# A nanobody against a Paenibacillus cofactor biosynthesis protein

The nanobody covers an exposed strand edge, the helices on either side and adjoining loops. This surface belongs to a dinitrogenase iron-molybdenum cofactor biosynthesis domain-containing protein from Paenibacillus.

Target: MKVAVGSSDGFNVNQHFGRSDRFLIYEVDDEGFYSQTGIREIGNPASSQGHEQSRLEAVAEALADCSYVLVSQIGHGATAVLHNVGITALAVEAPIEKALNRLISFLHSGRGAILQ

Starting nanobody: QVQLVETGGGLVQTGGSLRLSCKASGRTSSVVAMGWFRQAPGKERDFVAKISLVFGSTTYADSVKGRFTISRDNASNMVYLLMNNLKPEDTAVYYCAAGKSLSSGPLLESDVAYWGQGTQVTVSS

This is the structural model for those sequences.
């Protein structure tokens, strides 16, 4: 799976979703190992002035292959749009390694007993 | 689906303490946030507290900061609300809530995917 991370320094989740112009892309395998595999830059057409909705659509399109987006701040409107296209937004301010390890641990634990 | 069941409500004196519990069951793997709302008679349902199930970070309504503590037990899918120094204005039905994404700040009702049935808390003067 792919996880997009809003980071200005490559070490911390520290970018607000609405002001991020690029995201670090991490791939996480089925065993929970991860690596940075790229950077996704957000296209900023000349007509994007004054409208957060067109920026949000551009980010959602640029991250369409991601399952999760980690950013330090994100509003409810943005989380709803991302959710509708299959992207789970998670607000967190932490070192990237800690945030990714917490997310991976959460996903592998299943968050409770599921009897089948 | 996810089911949320609250327990621990009751009658308590002003200045007293009470701990609410919420057990989540069913397909809980998509639930990343849990929290509490409350609704006093004739009023809108208001946000009380939220916890990230992924990161453990917490958010509180201003009216309960310093008095209420939200916590979790990931092993049992339990979320708790410890309410200290209770006041008559804390009287309400308390609802457990669960969301599938985690924004900054308070949990809005529109972010809630699953609700509990509610538990009554009554604070007598």
């Amino acid at each position: 799976m792919k996880v997009a991370v809003g980071s200005s320094d490559g070490f911390n989740v520290n970018q607000h979703f609405g002001r991020s112009d690029r995201f670090l892309i991490y791939e996480v395998d089925d065993e929970g190992f991860y690596s940075q595999t790229g950077i996704r830059e957000i296209g900023n057409p000349a007509s994007s002035q004054g409208h957060e909705q067109s920026r949000l659509e551009a980010v959602a399109e640029a991250l369409a292959d991601c399952s999760y987006v980690l950013v330090s701040q994100i509003g409810h409107g943005a989380t709803a749009v991302l959710h509708n296209v299959g992207i789970t937004a998670l607000a967190v301010e932490a070192p990237i390694e800690k945030a990714l390890n917490r997310l991976i641990s959460f996903l592998h634990s299943g968050r409770g007993a599921i009897l089948q | 689906q996810v089911q949320l069941v609250e327990t621990g409500g009751g009658l308590v004196q002003t200045g007293g303490s009470l701990r609410l519990s919420c057990k989540a069951s069913g397909r809980t793997s998509s639930v990343v946030a849990m929290g509490w709302f409350r609704q006093a008679p004739g009023k809108e349902r208001d946000f009380v507290a939220k916890i990230s199930l992924v990161f453990g970070s917490t958010t509180y309504a201003d009216s309960v900061k310093g008095r209420f503590t939200i916590s979790r037990d990931n092993a049992s899918n339990m979320v708790y609300l410890l309410m200290n120094n209770l006041k008559p204005e804390d009287t309400a039905v308390y609802y457990c809530a669960a969301g599938k994404s985690l924004s900054s700040g308070p949990l809005l009702e529109s972010d809630v995917a699953y609700w509990g049935q509610g538990t009554q808390v009554t604070v007598s003067s």

Every structure and effect on binding here is computed, not measured. Numbering is sequential along each chain and follows no antibody scheme. Each trial mutates the parent, the best design so far, and residues are the binder's unless called the target's.

## The CDR3 loop and the CDR2 tip

Trial 1 makes p.Ser103Asn in CDR3, where serine hydrogen-bonds to target His76. The mutation is predicted to reduce affinity. Asparagine keeps that bond, so the contacts leave the loss unexplained.

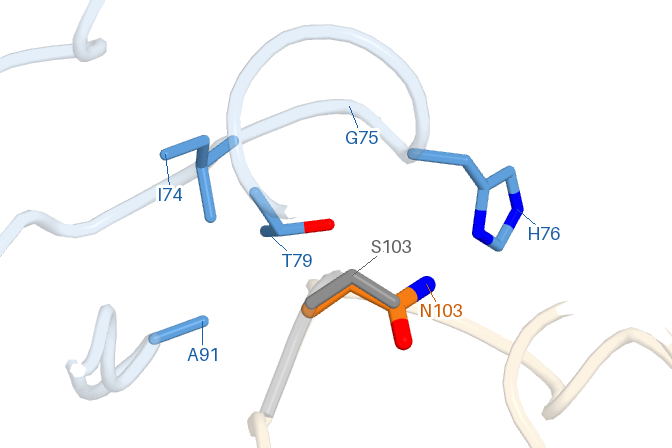
The p.Ser103Asn site, with the old side chain gray, the new one orange, and target residues including His76 and Thr79 blue. Each close-up shows one of several predicted models, with close polar atoms joined by dashes; the discussion ignores those that don't recur across predictions.

Trial 2 combines p.Ser29Asn, p.Leu53His and p.Phe55Arg. Ser29 and Leu53 graze target Phe106, while Phe55 in CDR2 rests against target Leu90, Val92, Ala99 and Arg102. Modelled binding declines sharply, and no reliable pose emerges. Arginine probably suits neither the nonpolar patch nor the positive target Arg102, though the other mutations may contribute.

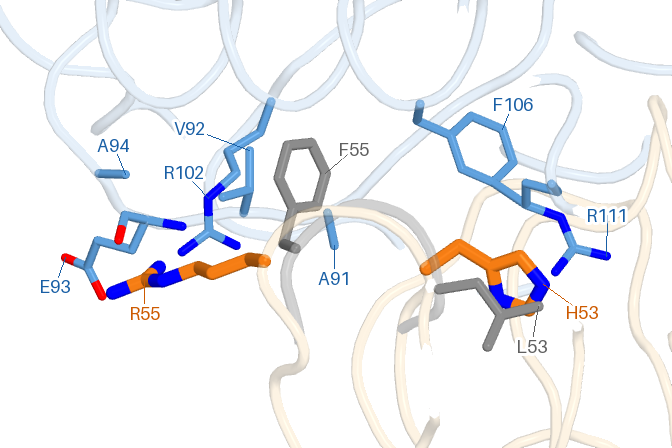
Mutations p.Phe55Arg and p.Leu53His, laid onto the parent's pose near target Val92, Arg102 and Phe106.

Trial 3 pairs p.Ser104Asn with p.Asp111Glu. Serine hydrogen-bonds to the backbone of target Ile74, and aspartate to target His76. Of parent and variant, the better predicted binder is the variant, which becomes the parent. Both bonds persist, and Asn104 also reaches the backbone of target Ser72, a possible source of the gain.

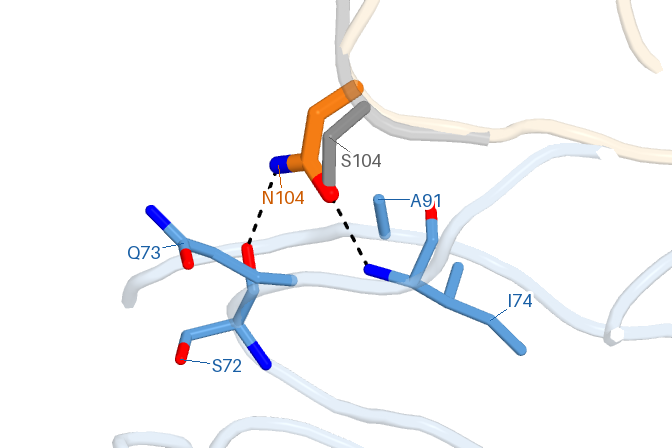
Mutation p.Ser104Asn beside target Ser72, Gln73 and Ile74.

## The strand edge and its flanks

Trial 4 makes p.Gly26Leu, p.Val54Ile and p.Leu102Val. Gly26 has no lasting contact, Val54 meets target Leu90, Leu103 and Phe106, and Leu102 pairs its backbone with target Ala89 and Ala91. The variant is expected to bind about as well, so the parent stays. Val102 preserves the pairing and Ile54 adds target Arg102, suggesting that these conservative swaps are tolerated.

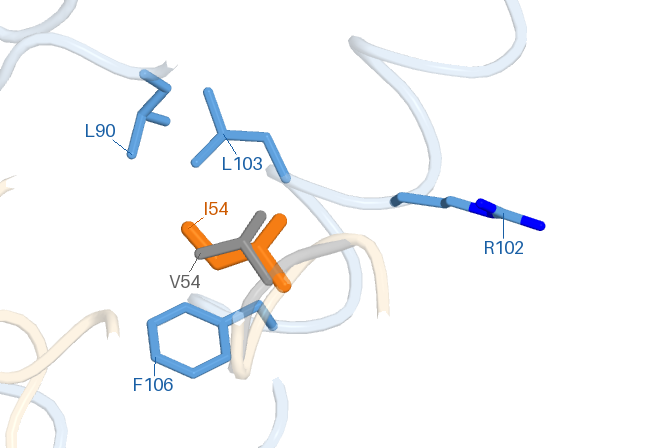
Mutation p.Val54Ile among target Leu90, Arg102, Leu103 and Phe106.

Trial 5 places p.Leu102Pro at that backbone pairing and p.Glu111Phe at the bond to target His76. Predicted binding is far weaker than the parent's, with no dependable pose. Proline lacks an amide hydrogen and plausibly breaks the pairing, although its effect is not isolated.

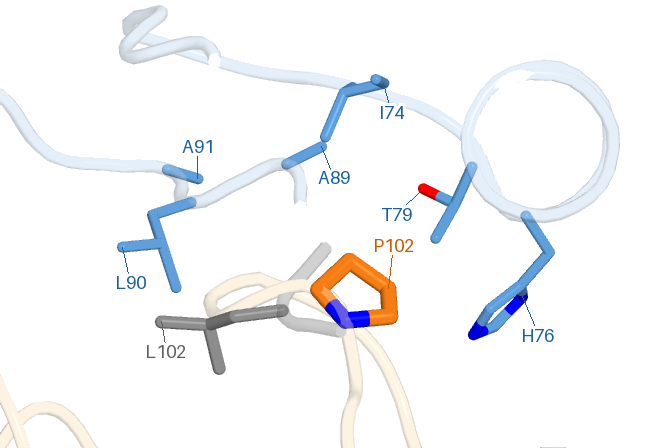
Mutation p.Leu102Pro beside target Ala89, Leu90 and Ala91.

Trial 6 combines p.Leu102Asp, p.Gly105Leu and p.Glu111Ser. Leu102 leans on target Leu90, while Gly105 skims target His76 and Glu111 bonds to it. Computed affinity improves, and all three are carried forward. Asp102 keeps only the backbone pairing, Ser111 disengages, and Ser103 and Asn104 lose hydrogen bonds, including that to target Ser72. Leu105 now lies against target His76, and this packing may outweigh the losses.

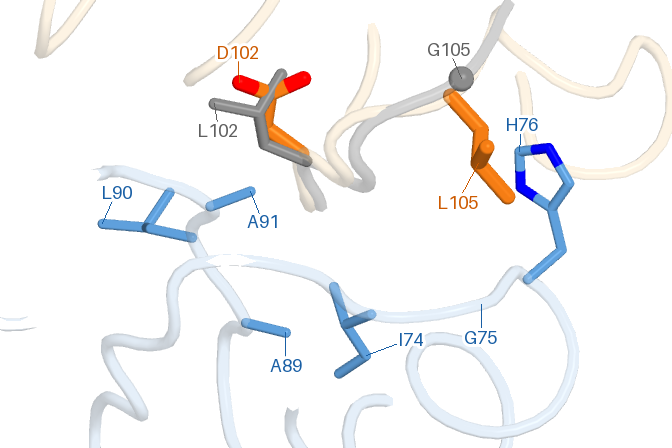
Mutations p.Leu102Asp and p.Gly105Leu with target His76, Ala89 and Ala91.

## The nonpolar patch and the adjoining strand

Trial 7 makes p.Val32Lys, p.Ser57Gly and p.Asn104Ser. Val32 in CDR1 touches target Thr88, Leu90 and Phe106, Ser57 has no stable partner, and Asn104 bonds to target Ile74. Together they are predicted to reduce affinity greatly. Lys32 adds target Tyr68 but brings charge to a nonpolar surface, and Ser104 loses the bond. Either could be costly.

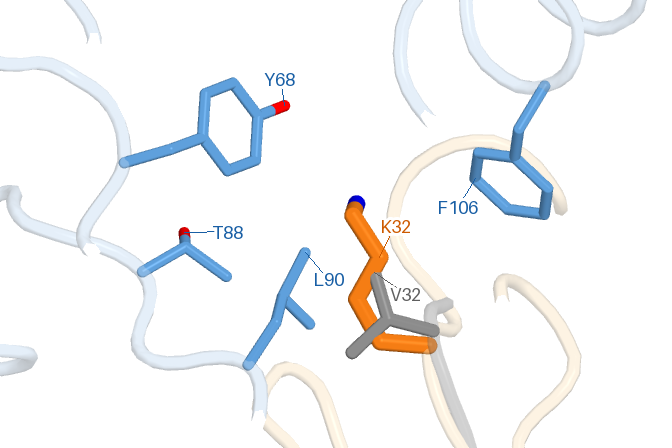
Mutation p.Val32Lys among target Tyr68, Thr88, Leu90 and Phe106.

Trial 8 introduces p.Val54Trp where valine sits against target Leu90, Leu103 and Phe106. Modelled binding declines. Tryptophan reaches further, to target Val92 and Ala99, but Phe55 loses target Leu90 and Ala99. The large ring apparently displaces its neighbour.

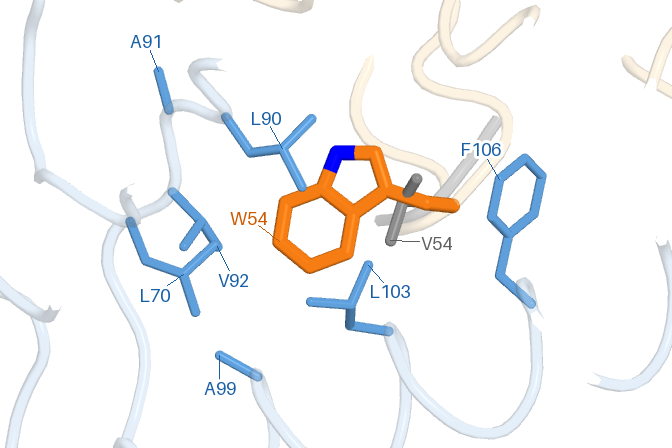
Mutation p.Val54Trp among target Leu90, Val92, Ala99 and Phe106.

Trial 9 combines p.Lys100Arg, p.Asp102Ile and p.Leu107Ile. Lys100 contacts target His83, Asp102 pairs with the strand, and Leu107 brushes target His76. Of the two designs, the parent is the better predicted binder. Ile102 gains target Leu90 as Val54 loses it, perhaps a poor exchange, but no single cause is established.

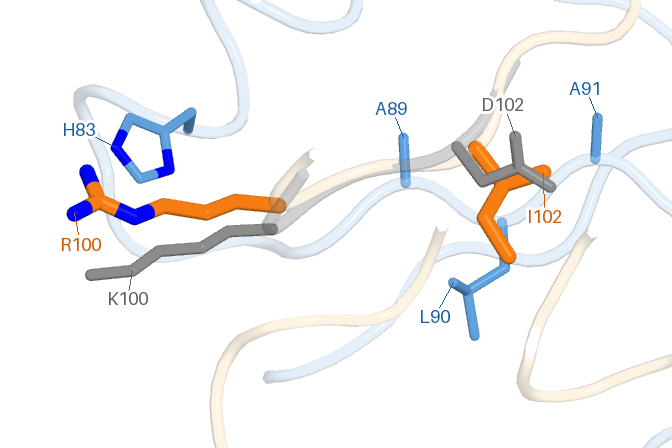
Mutations p.Asp102Ile and p.Lys100Arg near target His83 and Leu90.

Trial 10 makes p.Gly26Asp, p.Leu53Arg and p.Ser103Arg. Gly26 is unengaged, Leu53 rests on target Phe106, and Ser103 lightly meets target Ile74, His76, Thr79 and Ala91. The variant is expected to bind far worse, and its placement is uncertain. Either arginine may be too bulky or too charged for its site.

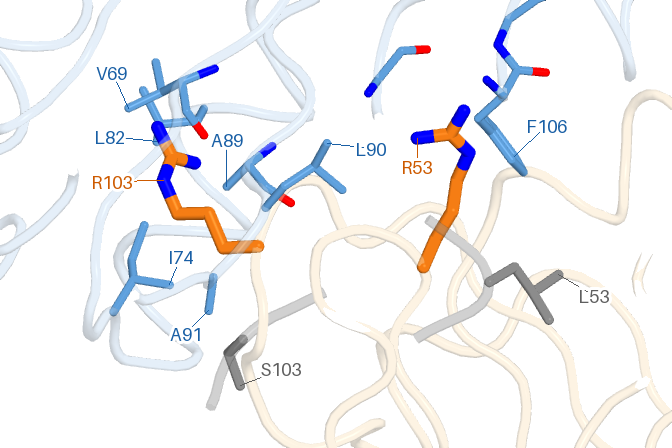
Mutations p.Ser103Arg and p.Leu53Arg, laid onto the parent's pose near target Ile74 and Phe106.

Trial 11 tests p.Asp102Lys alone, at the pairing with target Ala89 and Ala91. Predicted binding is far weaker than the parent's, and no pose is convincing. Lysine can form the same backbone bonds, so its length or positive charge is the likelier problem.

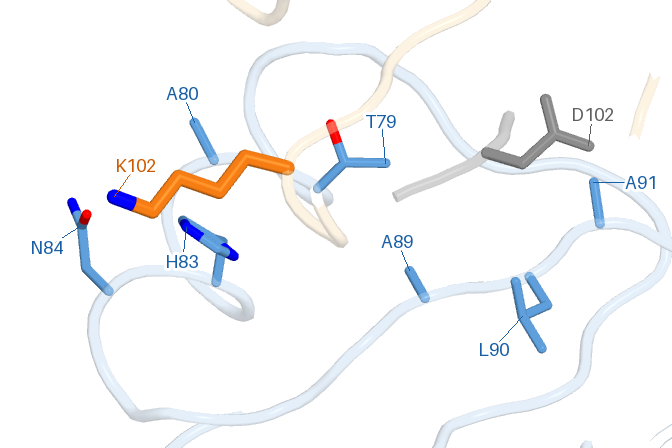
Mutation p.Asp102Lys, laid onto the parent's pose near target Thr79, His83 and Ala89.

Trial 12 joins p.Val54Asp, at the patch around target Leu90, with p.Asn104Gln, at the bond to target Ile74. Computed affinity worsens greatly, leaving no settled pose. Burying a carboxylate is probably expensive, though the longer glutamine could also matter.

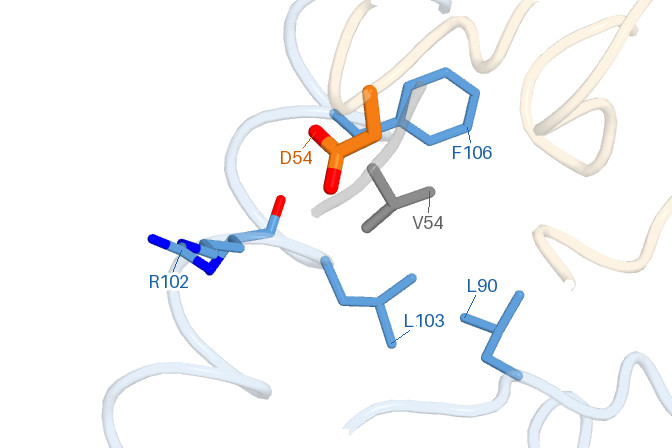
Mutation p.Val54Asp among target Leu90, Leu103 and Phe106.

Trial 13 makes p.Phe55Ser and p.Ser101Ile. Phe55 covers target Leu90, Val92, Ala99 and Arg102, while Ser101 skirts target Thr79, His83, Thr88 and Ala89. The pair is predicted to reduce affinity severely. No trustworthy pose remains, plausibly because serine cannot replace the ring's nonpolar surface, although Ile101 may share the blame.

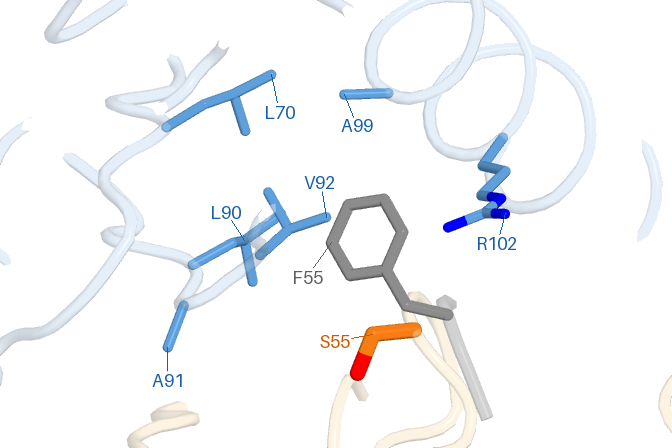
Mutation p.Phe55Ser among target Leu90, Val92 and Ala99.

Trial 14 introduces p.Leu53Ile and p.Val54Lys, both at residues touching target Phe106. Modelled binding declines steeply, with no clear placement. As with aspartate, charge at position 54 seems ill-suited to the patch.

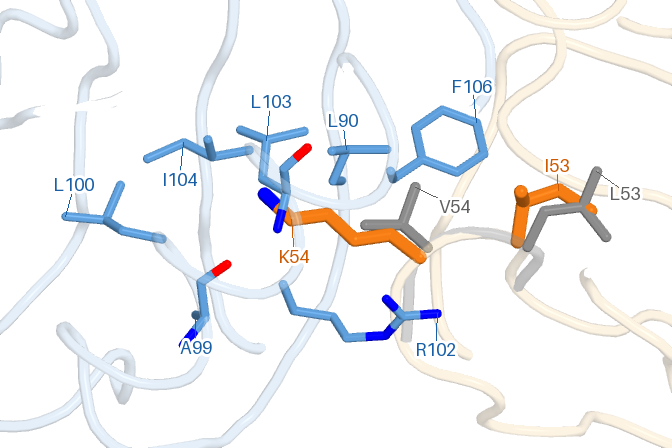
Mutations p.Val54Lys and p.Leu53Ile, laid onto the parent's pose near target Leu103 and Phe106.

## The rim and centre of the site

Trial 15 pairs p.Ser103Gln with p.Pro106Ala. Ser103 makes only glancing contacts, and the Pro106 backbone bonds to target His76. The parent is by far the better predicted binder. Gln103 gains a hydrogen bond to target Thr79, but Leu105 and Ala106 lose target His76, and Asn104 loses its bond to target Ile74. The loop probably shifts.

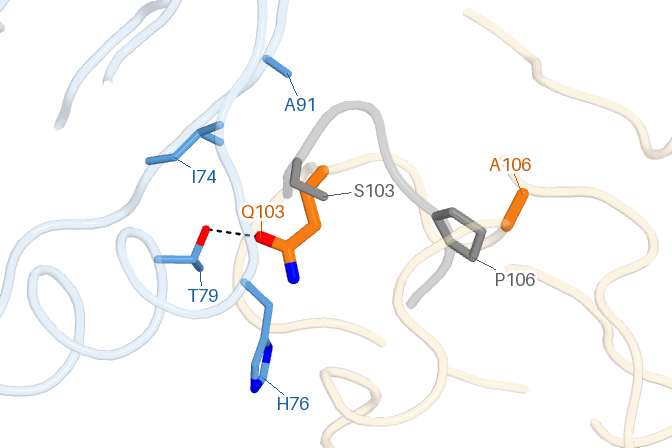
Mutations p.Ser103Gln and p.Pro106Ala beside target Ile74, His76 and Thr79.

Trial 16 makes p.Ser57Ile, at a CDR2 serine with no persistent target contact. The variant is expected to bind better and becomes the parent. Isoleucine reaches target Val92, apparently extending the nonpolar contact beside Phe55.

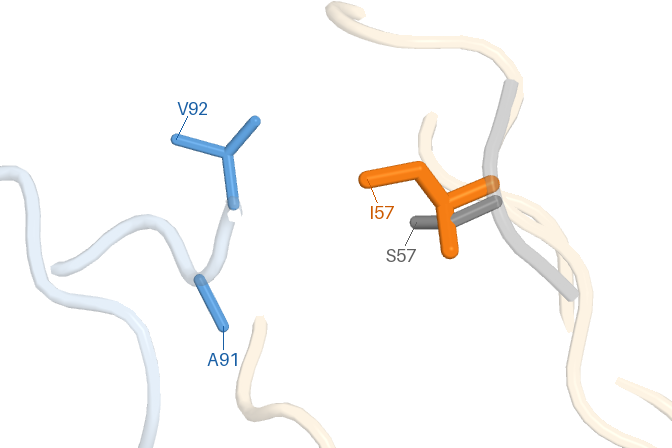
Mutation p.Ser57Ile beside target Ala91 and Val92.

Trial 17 introduces p.Ser29Gly where serine grazes target Leu115. Predicted binding is about level, and the parent is retained. Glycine only brushes target Ala113, suggesting that this position contributes little.

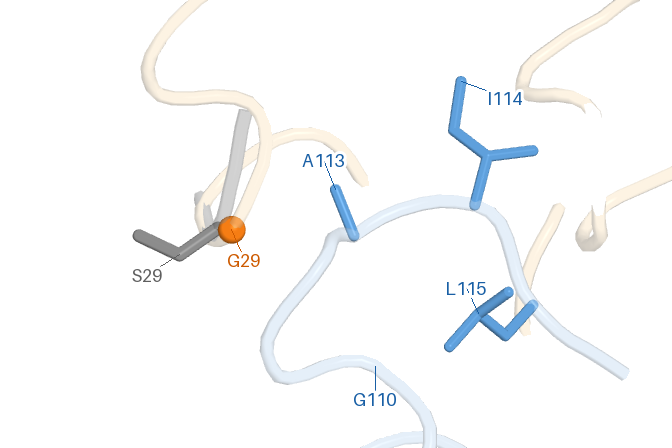
Mutation p.Ser29Gly near target Ala113 and Leu115.

Trial 18 tests p.Phe55Val alone, at the ring contacting target Leu90, Val92, Ala99 and Arg102. Computed affinity worsens greatly, and no reliable pose is found. Being nonpolar appears insufficient here without phenylalanine's size or flat shape.

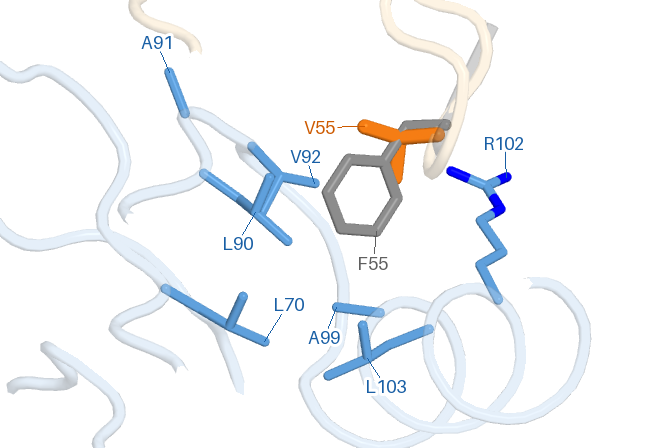
Mutation p.Phe55Val among target Leu90, Val92, Ala99 and Arg102.

## The whole interface

The best design comes from trial 16 and carries p.Ser57Ile, p.Leu102Asp, p.Ser104Asn, p.Gly105Leu and p.Asp111Ser. Its interface is modelled with confidence, and it is predicted to bind far better than the starting nanobody.

Final nanobody: QVQLVETGGGLVQTGGSLRLSCKASGRTSSVVAMGWFRQAPGKERDFVAKISLVFGITTYADSVKGRFTISRDNASNMVYLLMNNLKPEDTAVYYCAAGKSDSNLPLLESSVAYWGQGTQVTVSS

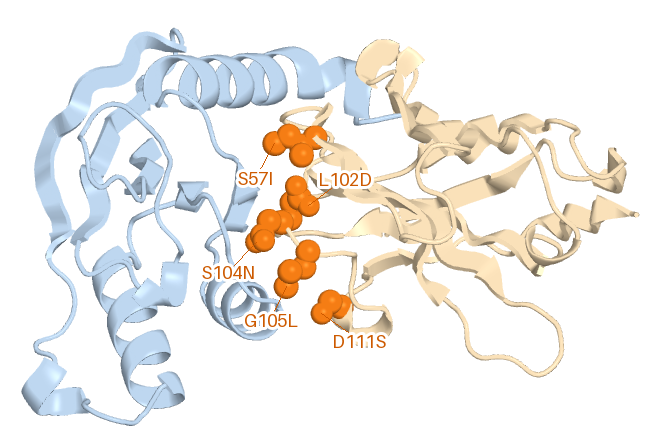
The final complex, with the target pale blue, the binder pale orange and side chains that differ from the start as orange spheres.

On the nonpolar patch around target Leu90, Val92 and Phe106, the predictions favor phenylalanine at binder position 55, valine or isoleucine at 54, and isoleucine at 57, with Val32 and Leu53 alongside. At the strand edge, they favor backbone pairing from position 102 to target Ala89 and Ala91, where aspartate serves but is never shown to help alone. Around target Ile74 and His76, they favor a small Ser103, a hydrogen-bonding Asn104, a nonpolar Leu105 and a retained Pro106.

They disfavor tryptophan at 54, smaller residues at 55, lysine at 102 and enlargement of 103. On the less direct evidence of combined mutations, they also argue against proline at 102 and against charged side chains facing the nonpolar patch.